# A nanobody against aq_041, substitution by substitution

The surface this nanobody covers on aq_041, a UPF0102 protein from Aquificaceae, has three parts: one face of a helix, the edge of a β-strand, and the loop that ends the modelled chain. Hydrophobic side chains run between them, with charged residues around the rim.

Target sequence: MKGREYEDLAARYLKSKGYQILGRNLRSPYGEIDILAEFEGRKVIVEVKGSETFFPAEKVTPHKLSKIIRTAYEVLGEEPFSIEVVVVYRGKVYHYKDLGLEL

Starting nanobody: QVQLQESGGGLVQSGGSLRLSCAASRNLRGFVEMGWYRQAPGNQRELVASIISAKGTAYVDSVKGRFTISRDIAENTVYLQMNSLNPEDTAVYYCKGLYLSGFVFDPYWGKGTQVTVSS

Backbone model:
Amino acid sequence: MKGREYEDLAARYLKSKGYQILGRNLRSPYGEIDILAEFEGRKVIVEVKGSETFFPAEKVTPHKLSKIIRTAYEVLGEEPFSIEVVVVYRGKVYHYKDLGLEL
Amino acid sequence: QVQLQESGGGLVQSGGSLRLSCAASRNLRGFVEMGWYRQAPGNQRELVASIISAKGTAYVDSVKGRFTISRDIAENTVYLQMNSLNPEDTAVYYCKGLYLSGFVFDPYWGKGTQVTVSS
């Protein structure tokens, strides 16, 4: 399954859960956002990870998180937001709202 | 209520140094990211330096090697050490923090501190 197919599954999953998809593959000088959505009145950035071989151990690295945050500032300005991860693994969708960040 | 308070700005001659401080009203462990932005008259605010509490730092190219961002968890303070200043560094410097409460990332700004570099 290719990366765009993983994102398509993630987007369909999110819609089925009541998310409104606002955009996909949003770019900035600093990085990109896979999916921008809205859920219960809040902007949600969704990162999509796909694999057919093994389940990803780390949801978001510090380097990736920095790129997401920079891009979020460009796209959302001063708005609060959430970051969620959707993993597509061997055709199944796993959705994470708690990133387990060590702060 | 998250509050950020900058200090350490002022007038300095070209080639000089300043250290900016940003004191937070909440534990720094609650911030996913802290950073410094600057805005010169007529320009948009631009990122200068940022630190993600896990381990990441980033700098705009024009300050690399001259500026250093750091934090002190015990003092709830983020610093920007500015060396080899030149007049193009003149701007209002703002502290920005991205606070994580529950699953929501919420950005906050300080009021800014003026840095003026004379030739």

All structures and binding outcomes here are computed predictions, not measurements. Residues are numbered sequentially along each chain, with no antibody numbering scheme. A script chooses the substitutions, and each mutant is built from and compared with the incumbent, the best design so far.

At the outset, the binder's CDR3 lies along the target's strand at Phe81 and Ser82. CDR2 and part of the framework meet the helix from Leu65 to Tyr73, and CDR1 reaches both the helix and the target's tail at Leu101 and Leu103.

## 1. S53G + F105L

The prediction for S53G + F105L is a large setback. In CDR3, binder Phe105 makes a backbone hydrogen bond with target Phe81 while its ring rests against Phe81, Ser82, Ile83 and Leu101. Leucine keeps the bond but no longer reaches Ser82 or Leu101, so it may be too small for the site. Binder Ser53 in CDR2 only grazes the tail, though a glycine could also loosen its loop.

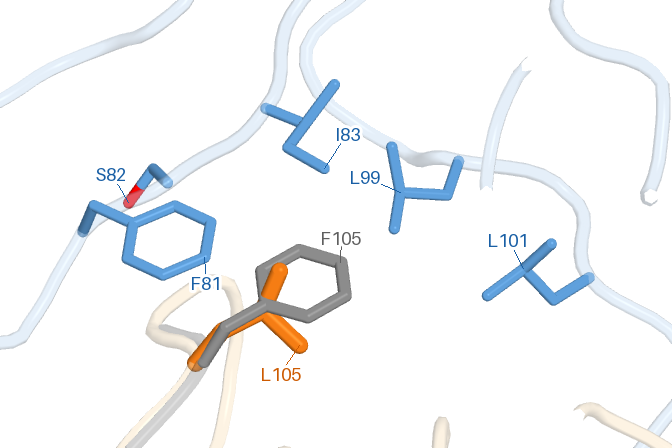
Close-up of F105L near target Phe81, Ser82, Ile83 and Leu101, with the old side chain gray, the new one orange and the target's residues blue. The close-ups each come from a single predicted structure, whose polar contacts are dashed; some don't hold up in repeat predictions, and the text doesn't count them.

## 2. R29K + V104A

For this binder, R29K + V104A is expected to hinder binding severely. In the incumbent, CDR1's Arg29 leans on target Leu103, and CDR3's Val104 on target Arg42. The mutant cannot be placed reliably, so there are no new contacts to read. Valine suits an extended backbone better than alanine does, which might matter beside a strand, but either substitution could be responsible.

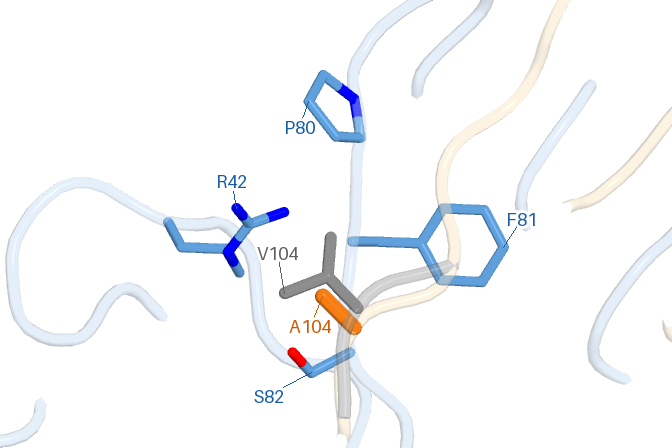
Close-up of V104A with target Arg42, Pro80, Phe81 and Ser82.

## 3. F103G + D106A

The verdict on F103G + D106A is destabilizing for predicted binding. Both sit in CDR3. Binder Gly103 keeps the backbone hydrogen bond to target Ser82 but has no ring to lay against target Lys97 and Asp98. Binder Ala106 touches target Pro80 just as the aspartate does. The missing ring is the visible loss, although the removed charge may count too.

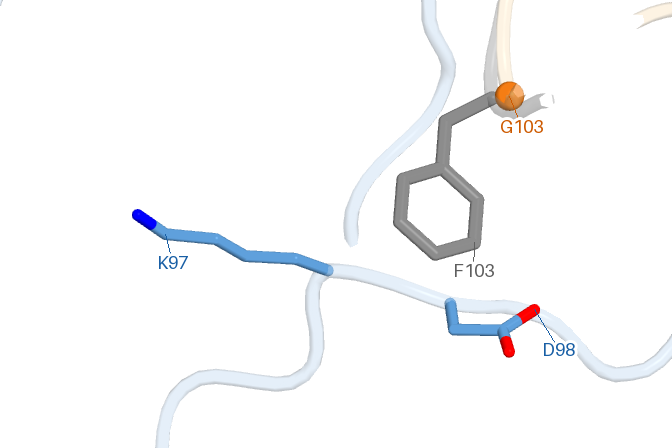
Close-up of F103G with target Lys97 and Asp98.

## 4. L98T + L100M

L98T + L100M comes out as a major predicted setback. Binder Leu98 in CDR3 bridges helix and strand, touching target Ile69, Tyr73 and Phe81, while the shorter, more polar threonine reaches only Ile69. Target Tyr73 also loses its hydrogen bond from binder Glu33 and its contact with binder Lys96. Binder Met100 adds a contact with target Leu101, and a few others appear elsewhere, but these apparently cannot make up for a poorly filled center.

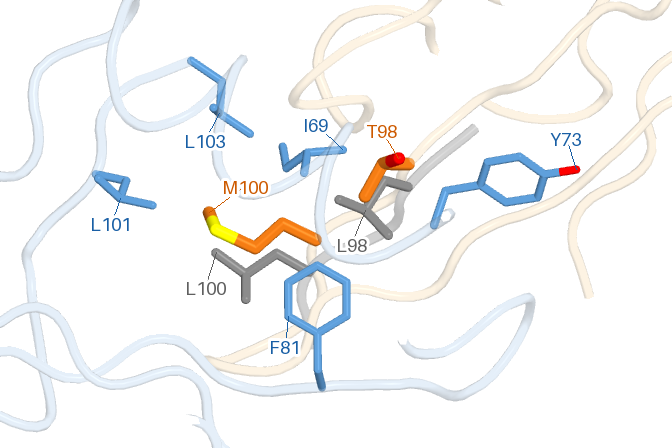
Close-up of L98T + L100M with target Ile69, Tyr73, Phe81, Leu101 and Leu103.

## 5. G30D + F105Y

G30D + F105Y is predicted to help binding. Binder Tyr105 keeps the phenylalanine's backbone bond and all its packing partners. In CDR1, Gly30 only brushes target Leu103, and Asp30 has no stable partner. Elsewhere, the binder's framework Tyr37 gains a hydrogen bond to target Arg70. The contacts at the substituted positions do not explain the gain, so neither can claim it alone. Both carry forward in the new incumbent.

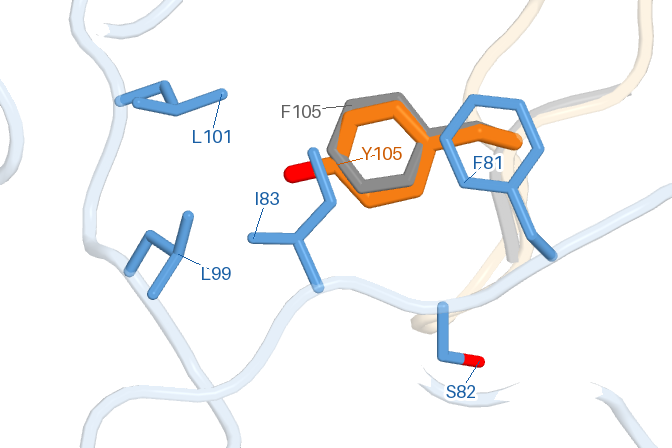
Close-up of F105Y with target Phe81, Ser82, Ile83 and Leu101.

## 6. V32S + K96N

The modelled verdict on V32S + K96N is strongly destabilizing for binding. Binder Val32 in CDR1 nestles among target Leu65, Leu101 and Leu103, whereas serine makes no lasting contact. At the base of CDR3, Asn96 keeps the lysine's contact with target Tyr73 and adds a hydrogen bond to it. However, binder Glu33 loses its own bond to Tyr73, and binder Ile52 lifts off target Leu65 and Ser66. The new bond seems to come with a worse overall fit against the helix.

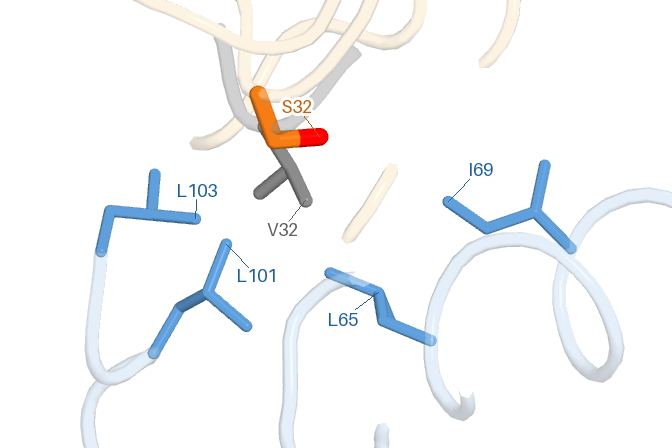
Close-up of V32S with target Leu65, Ile69, Leu101 and Leu103.

## 7. I52W + Y105F

I52W + Y105F is a large setback in the prediction, and no dependable binding arrangement emerges. In the incumbent, CDR2's Ile52 sits against target Leu65 and Ser66, where a bulky tryptophan may not fit. Phenylalanine at binder position 105 is already accommodated in the starting design, so suspicion falls mainly on the tryptophan.

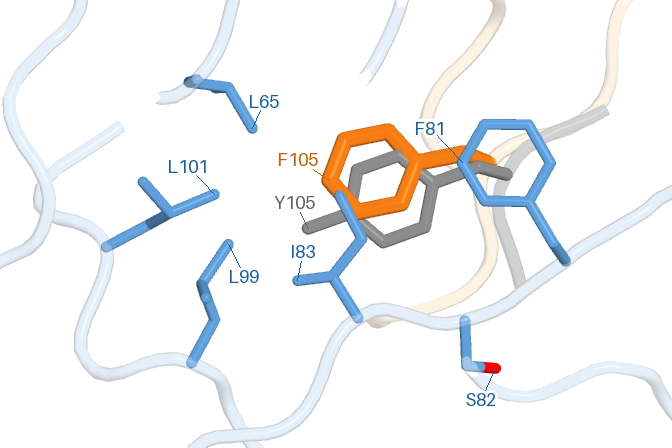
Close-up of Y105F with target Leu65, Phe81, Ser82, Ile83 and Leu101.

## 8. V32A

For this binder, V32A is predicted to be roughly binding-neutral, and the incumbent stays. Binder Ala32 only skims target Leu65 and Leu103, and the bond from binder Tyr37 to target Arg70 disappears. Neither that bond nor the valine's packing looks essential. The loss in mutant 6 therefore probably reflects serine's polarity, the change at binder Lys96, or both, more than the smaller side chain at position 32.

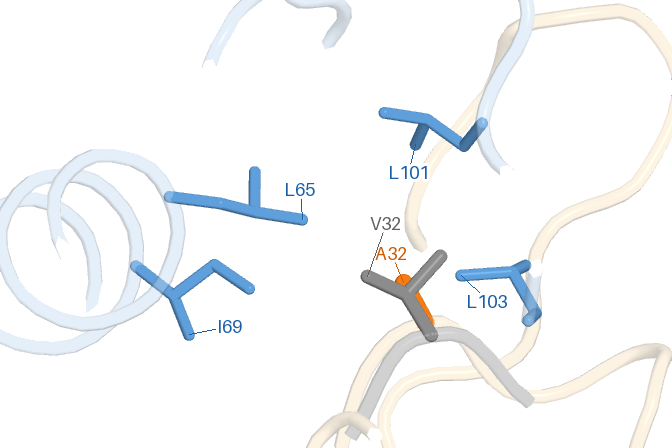
Close-up of V32A with target Leu65, Ile69, Leu101 and Leu103.

## 9. F31P + P107Y

F31P + P107Y is computed to be strongly destabilizing for binding. In CDR3, Tyr107 keeps the proline's contact with target Glu78 and adds target Tyr73. In CDR1, Pro31 loses the phenylalanine's faint touch on target Leu103, and neighboring Val32 leaves all its leucine partners. Proline restricts the backbone and has no amide hydrogen, so it may distort CDR1, while removing one from CDR3 could also be costly.

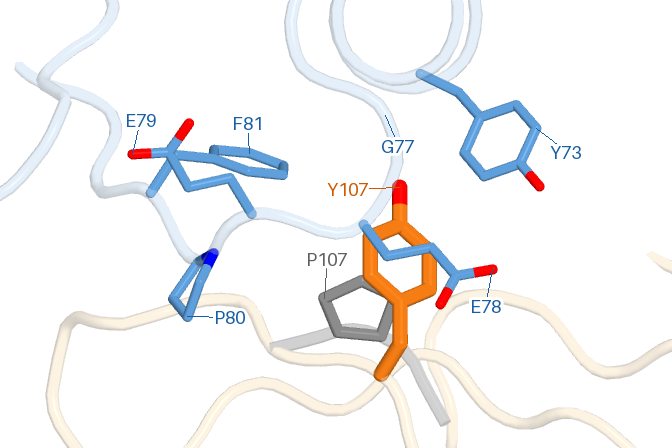
Close-up of P107Y with target Tyr73, Glu78, Pro80 and Phe81.

## 10. L100K

The prediction for L100K is an improvement. In the incumbent, CDR3's Leu100 hardly reaches target Leu101, but lysine forms a hydrogen bond to that residue's backbone. A long side chain tipped with a donor suits an exposed backbone carbonyl.

CDR1 also rearranges against the tail. Binder Leu28 meets target Leu103, binder Arg29 meets target Glu102, and binder Phe31 makes a backbone-to-backbone hydrogen bond with target Leu103. In exchange, binder Val32 leaves target Leu65 and Leu103, and binder Phe103 leaves target Lys97. The lysine plausibly holds the tail where CDR1 can grip it. This mutant becomes the incumbent.

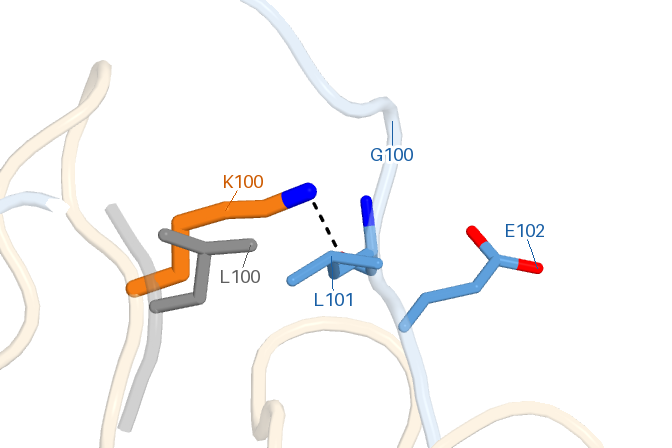
Close-up of L100K with target Gly100, Leu101 and Glu102.

## 11. R29K

R29K is expected to leave binding about the same, so it is not adopted. Binder Lys29 lies against target Glu102 as the arginine does, and both offer a long, positive side chain beside an acidic one. This points toward V104A as the trouble in mutant 2, although the incumbent has changed since then.

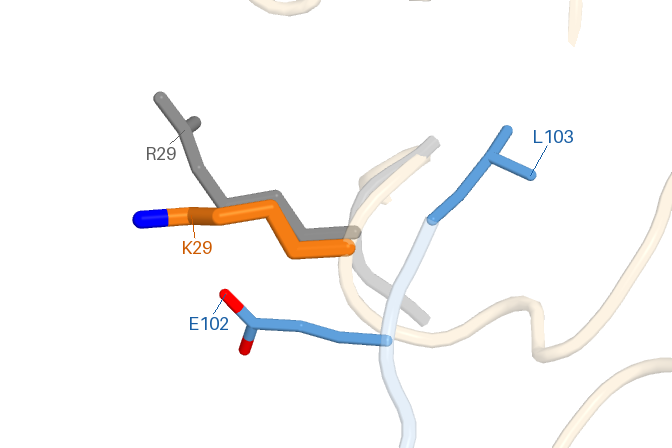
Close-up of R29K with target Glu102 and Leu103.

## 12. K96R + Y105F

The verdict on K96R + Y105F is destabilizing for modelled binding. Binder Phe105 reproduces the tyrosine's contacts, but binder Arg96 only grazes target Tyr73 and Gly77. Binder Glu33 and Leu98 both lose hold of Tyr73, while binder Tyr37 moves against it. Keeping the positive charge does not appear to preserve this cluster, though the lost hydroxyl at binder position 105 may contribute to the outcome.

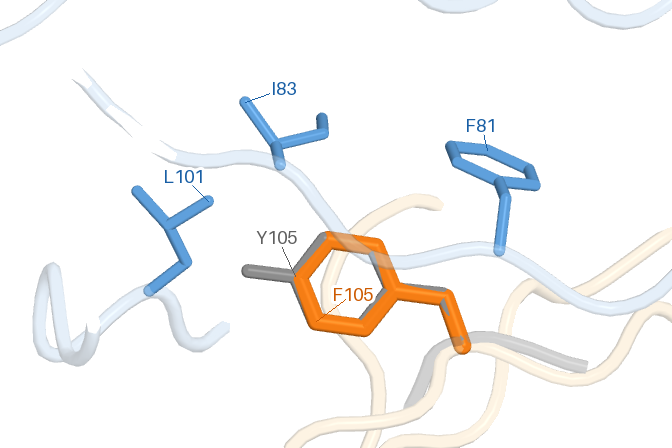
Close-up of Y105F with target Phe81, Ile83 and Leu101.

## 13. K96Y + F103Y

K96Y + F103Y is a large predicted setback. Binder Tyr103 retains the bond to target Ser82 and the contact with target Asp98. Binder Tyr96, however, leaves target Tyr73 and only brushes target Ile69 and Arg70. Binder Glu33 and Leu98 again lose Tyr73, and binder Arg29 loses target Glu102. Every replacement for Lys96 has coincided with loss of the Glu33 bond, suggesting that the lysine helps position that glutamate.

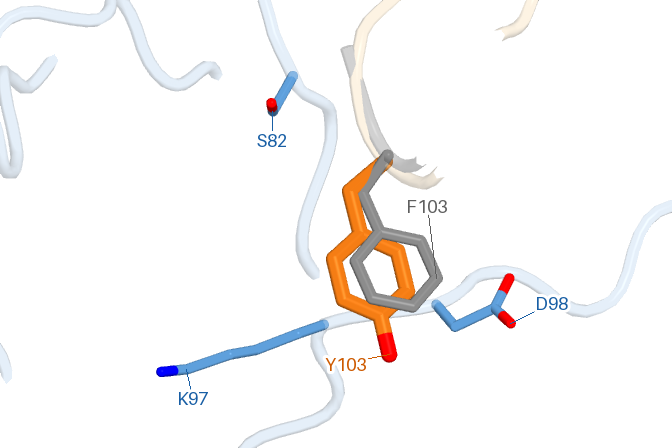
Close-up of F103Y with target Ser82, Lys97 and Asp98.

## 14. R29L + A58L

For this binder, R29L + A58L is predicted to hinder binding. In CDR2, Ala58 is only just in reach of target Ser66, and leucine gains a contact with target Arg70. In CDR1, Leu29 gives up the arginine's contact with target Glu102, and binder Leu28, Phe31 and Met34 all release target Leu103. Since lysine is tolerated at position 29, a positive charge there may help keep the tail in place.

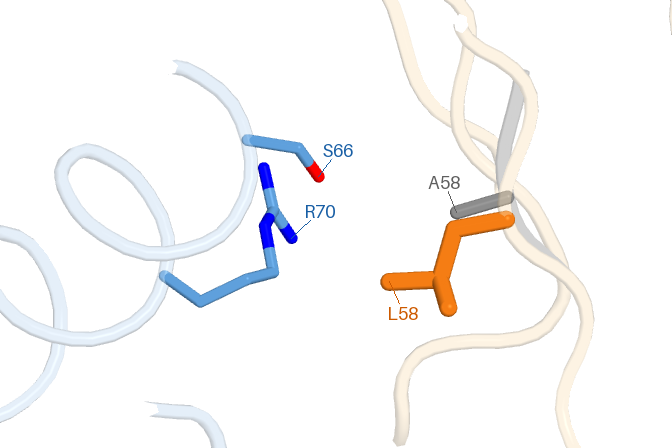
Close-up of A58L with target Ser66 and Arg70.

## 15. I52D

I52D is computed to be strongly destabilizing for binding, and the mutant has no trustworthy placement on the target. Binder Ile52 covers target Leu65 and Ser66, and an aspartate there would probably bury a charge against a largely nonpolar patch. Together with the tryptophan in mutant 7, this suggests a site that prefers a medium-sized hydrophobic residue.

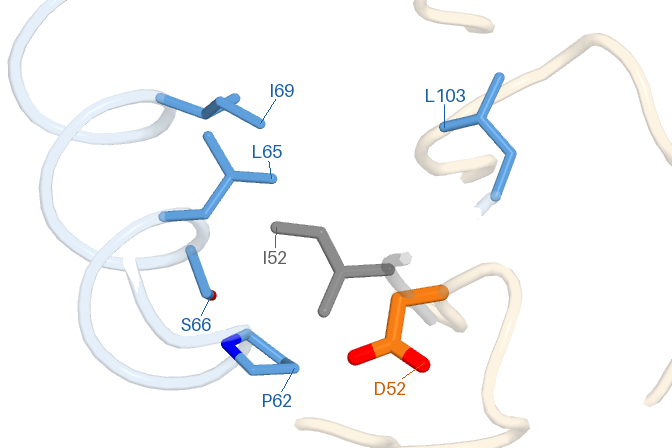
Close-up of I52D with target Pro62, Leu65, Ser66, Ile69 and Leu103.

## 16. K100S + F103D

The prediction for K100S + F103D is a major setback. Binder Ser100 loses the lysine's bond to target Leu101, and binder Asp103 keeps neither the bond to target Ser82 nor the contact with target Asp98. The nanobody shifts position, and its Leu28, Arg29 and Phe31 let go of the tail. Serine is probably too short, and the new aspartate may be repelled by Asp98, but the two effects cannot be separated.

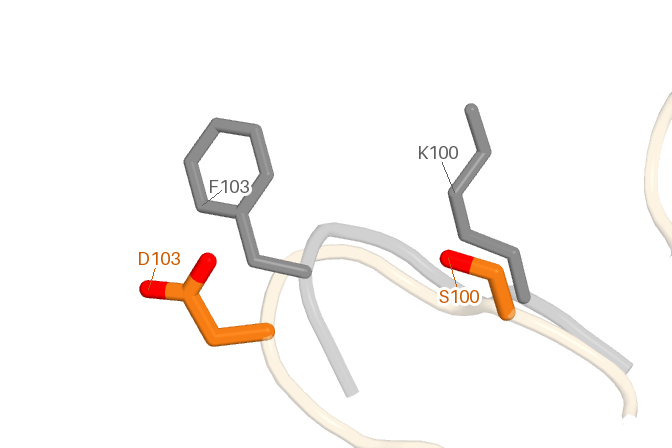
Close-up of K100S + F103D, with the earlier binder superimposed on the mutant and no target residues drawn.

## The final design

The best design is mutant 10, which carries G30D + L100K + F105Y. It is predicted to bind far better than the starting nanobody, and its interface is modelled with confidence.

Final sequence: QVQLQESGGGLVQSGGSLRLSCAASRNLRDFVEMGWYRQAPGNQRELVASIISAKGTAYVDSVKGRFTISRDIAENTVYLQMNSLNPEDTAVYYCKGLYKSGFVYDPYWGKGTQVTVSS

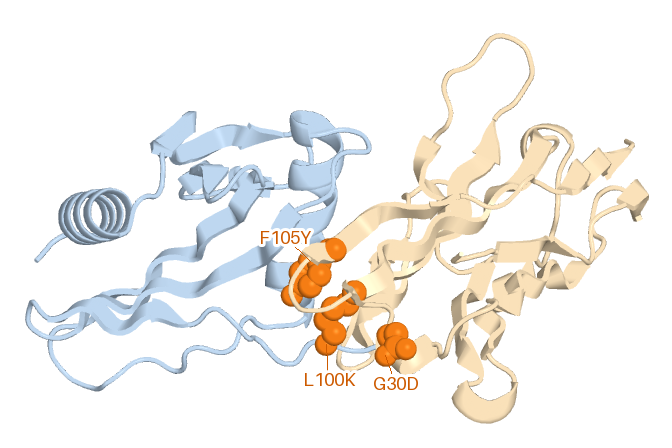
The whole final complex, with the target pale blue, the binder pale orange and the side chains that differ from the start shown as orange spheres.

## What this target wants

Along the strand, the predictions favor an aromatic residue at binder position 105, with tyrosine in the best design, bonded through its backbone to target Phe81 and covering target Ile83 and Leu101. They also favor keeping binder Phe103 beside target Ser82 and Asp98, and more tentatively binder Val104.

On the helix, they favor medium-sized hydrophobic residues: binder Ile52 against target Leu65 and Ser66, and binder Leu98 between target Ile69, Tyr73 and Phe81. Binder Lys96 and Glu33 appear to work together at Tyr73.

At the tail, they favor lysine at binder position 100 to reach the backbone of target Leu101, and arginine or lysine at position 29 beside target Glu102. Binder position 32 tolerates alanine where tested, before Lys100 is in place.

The clearest thing to avoid is aspartate at binder position 52. Paired substitutions also argue, less directly, against great bulk there, proline at 31, replacing Lys96, and smaller side chains at 98, 100, 103 or 105. In these models, an added contact rarely pays when the hold on target Tyr73 or the tail slips.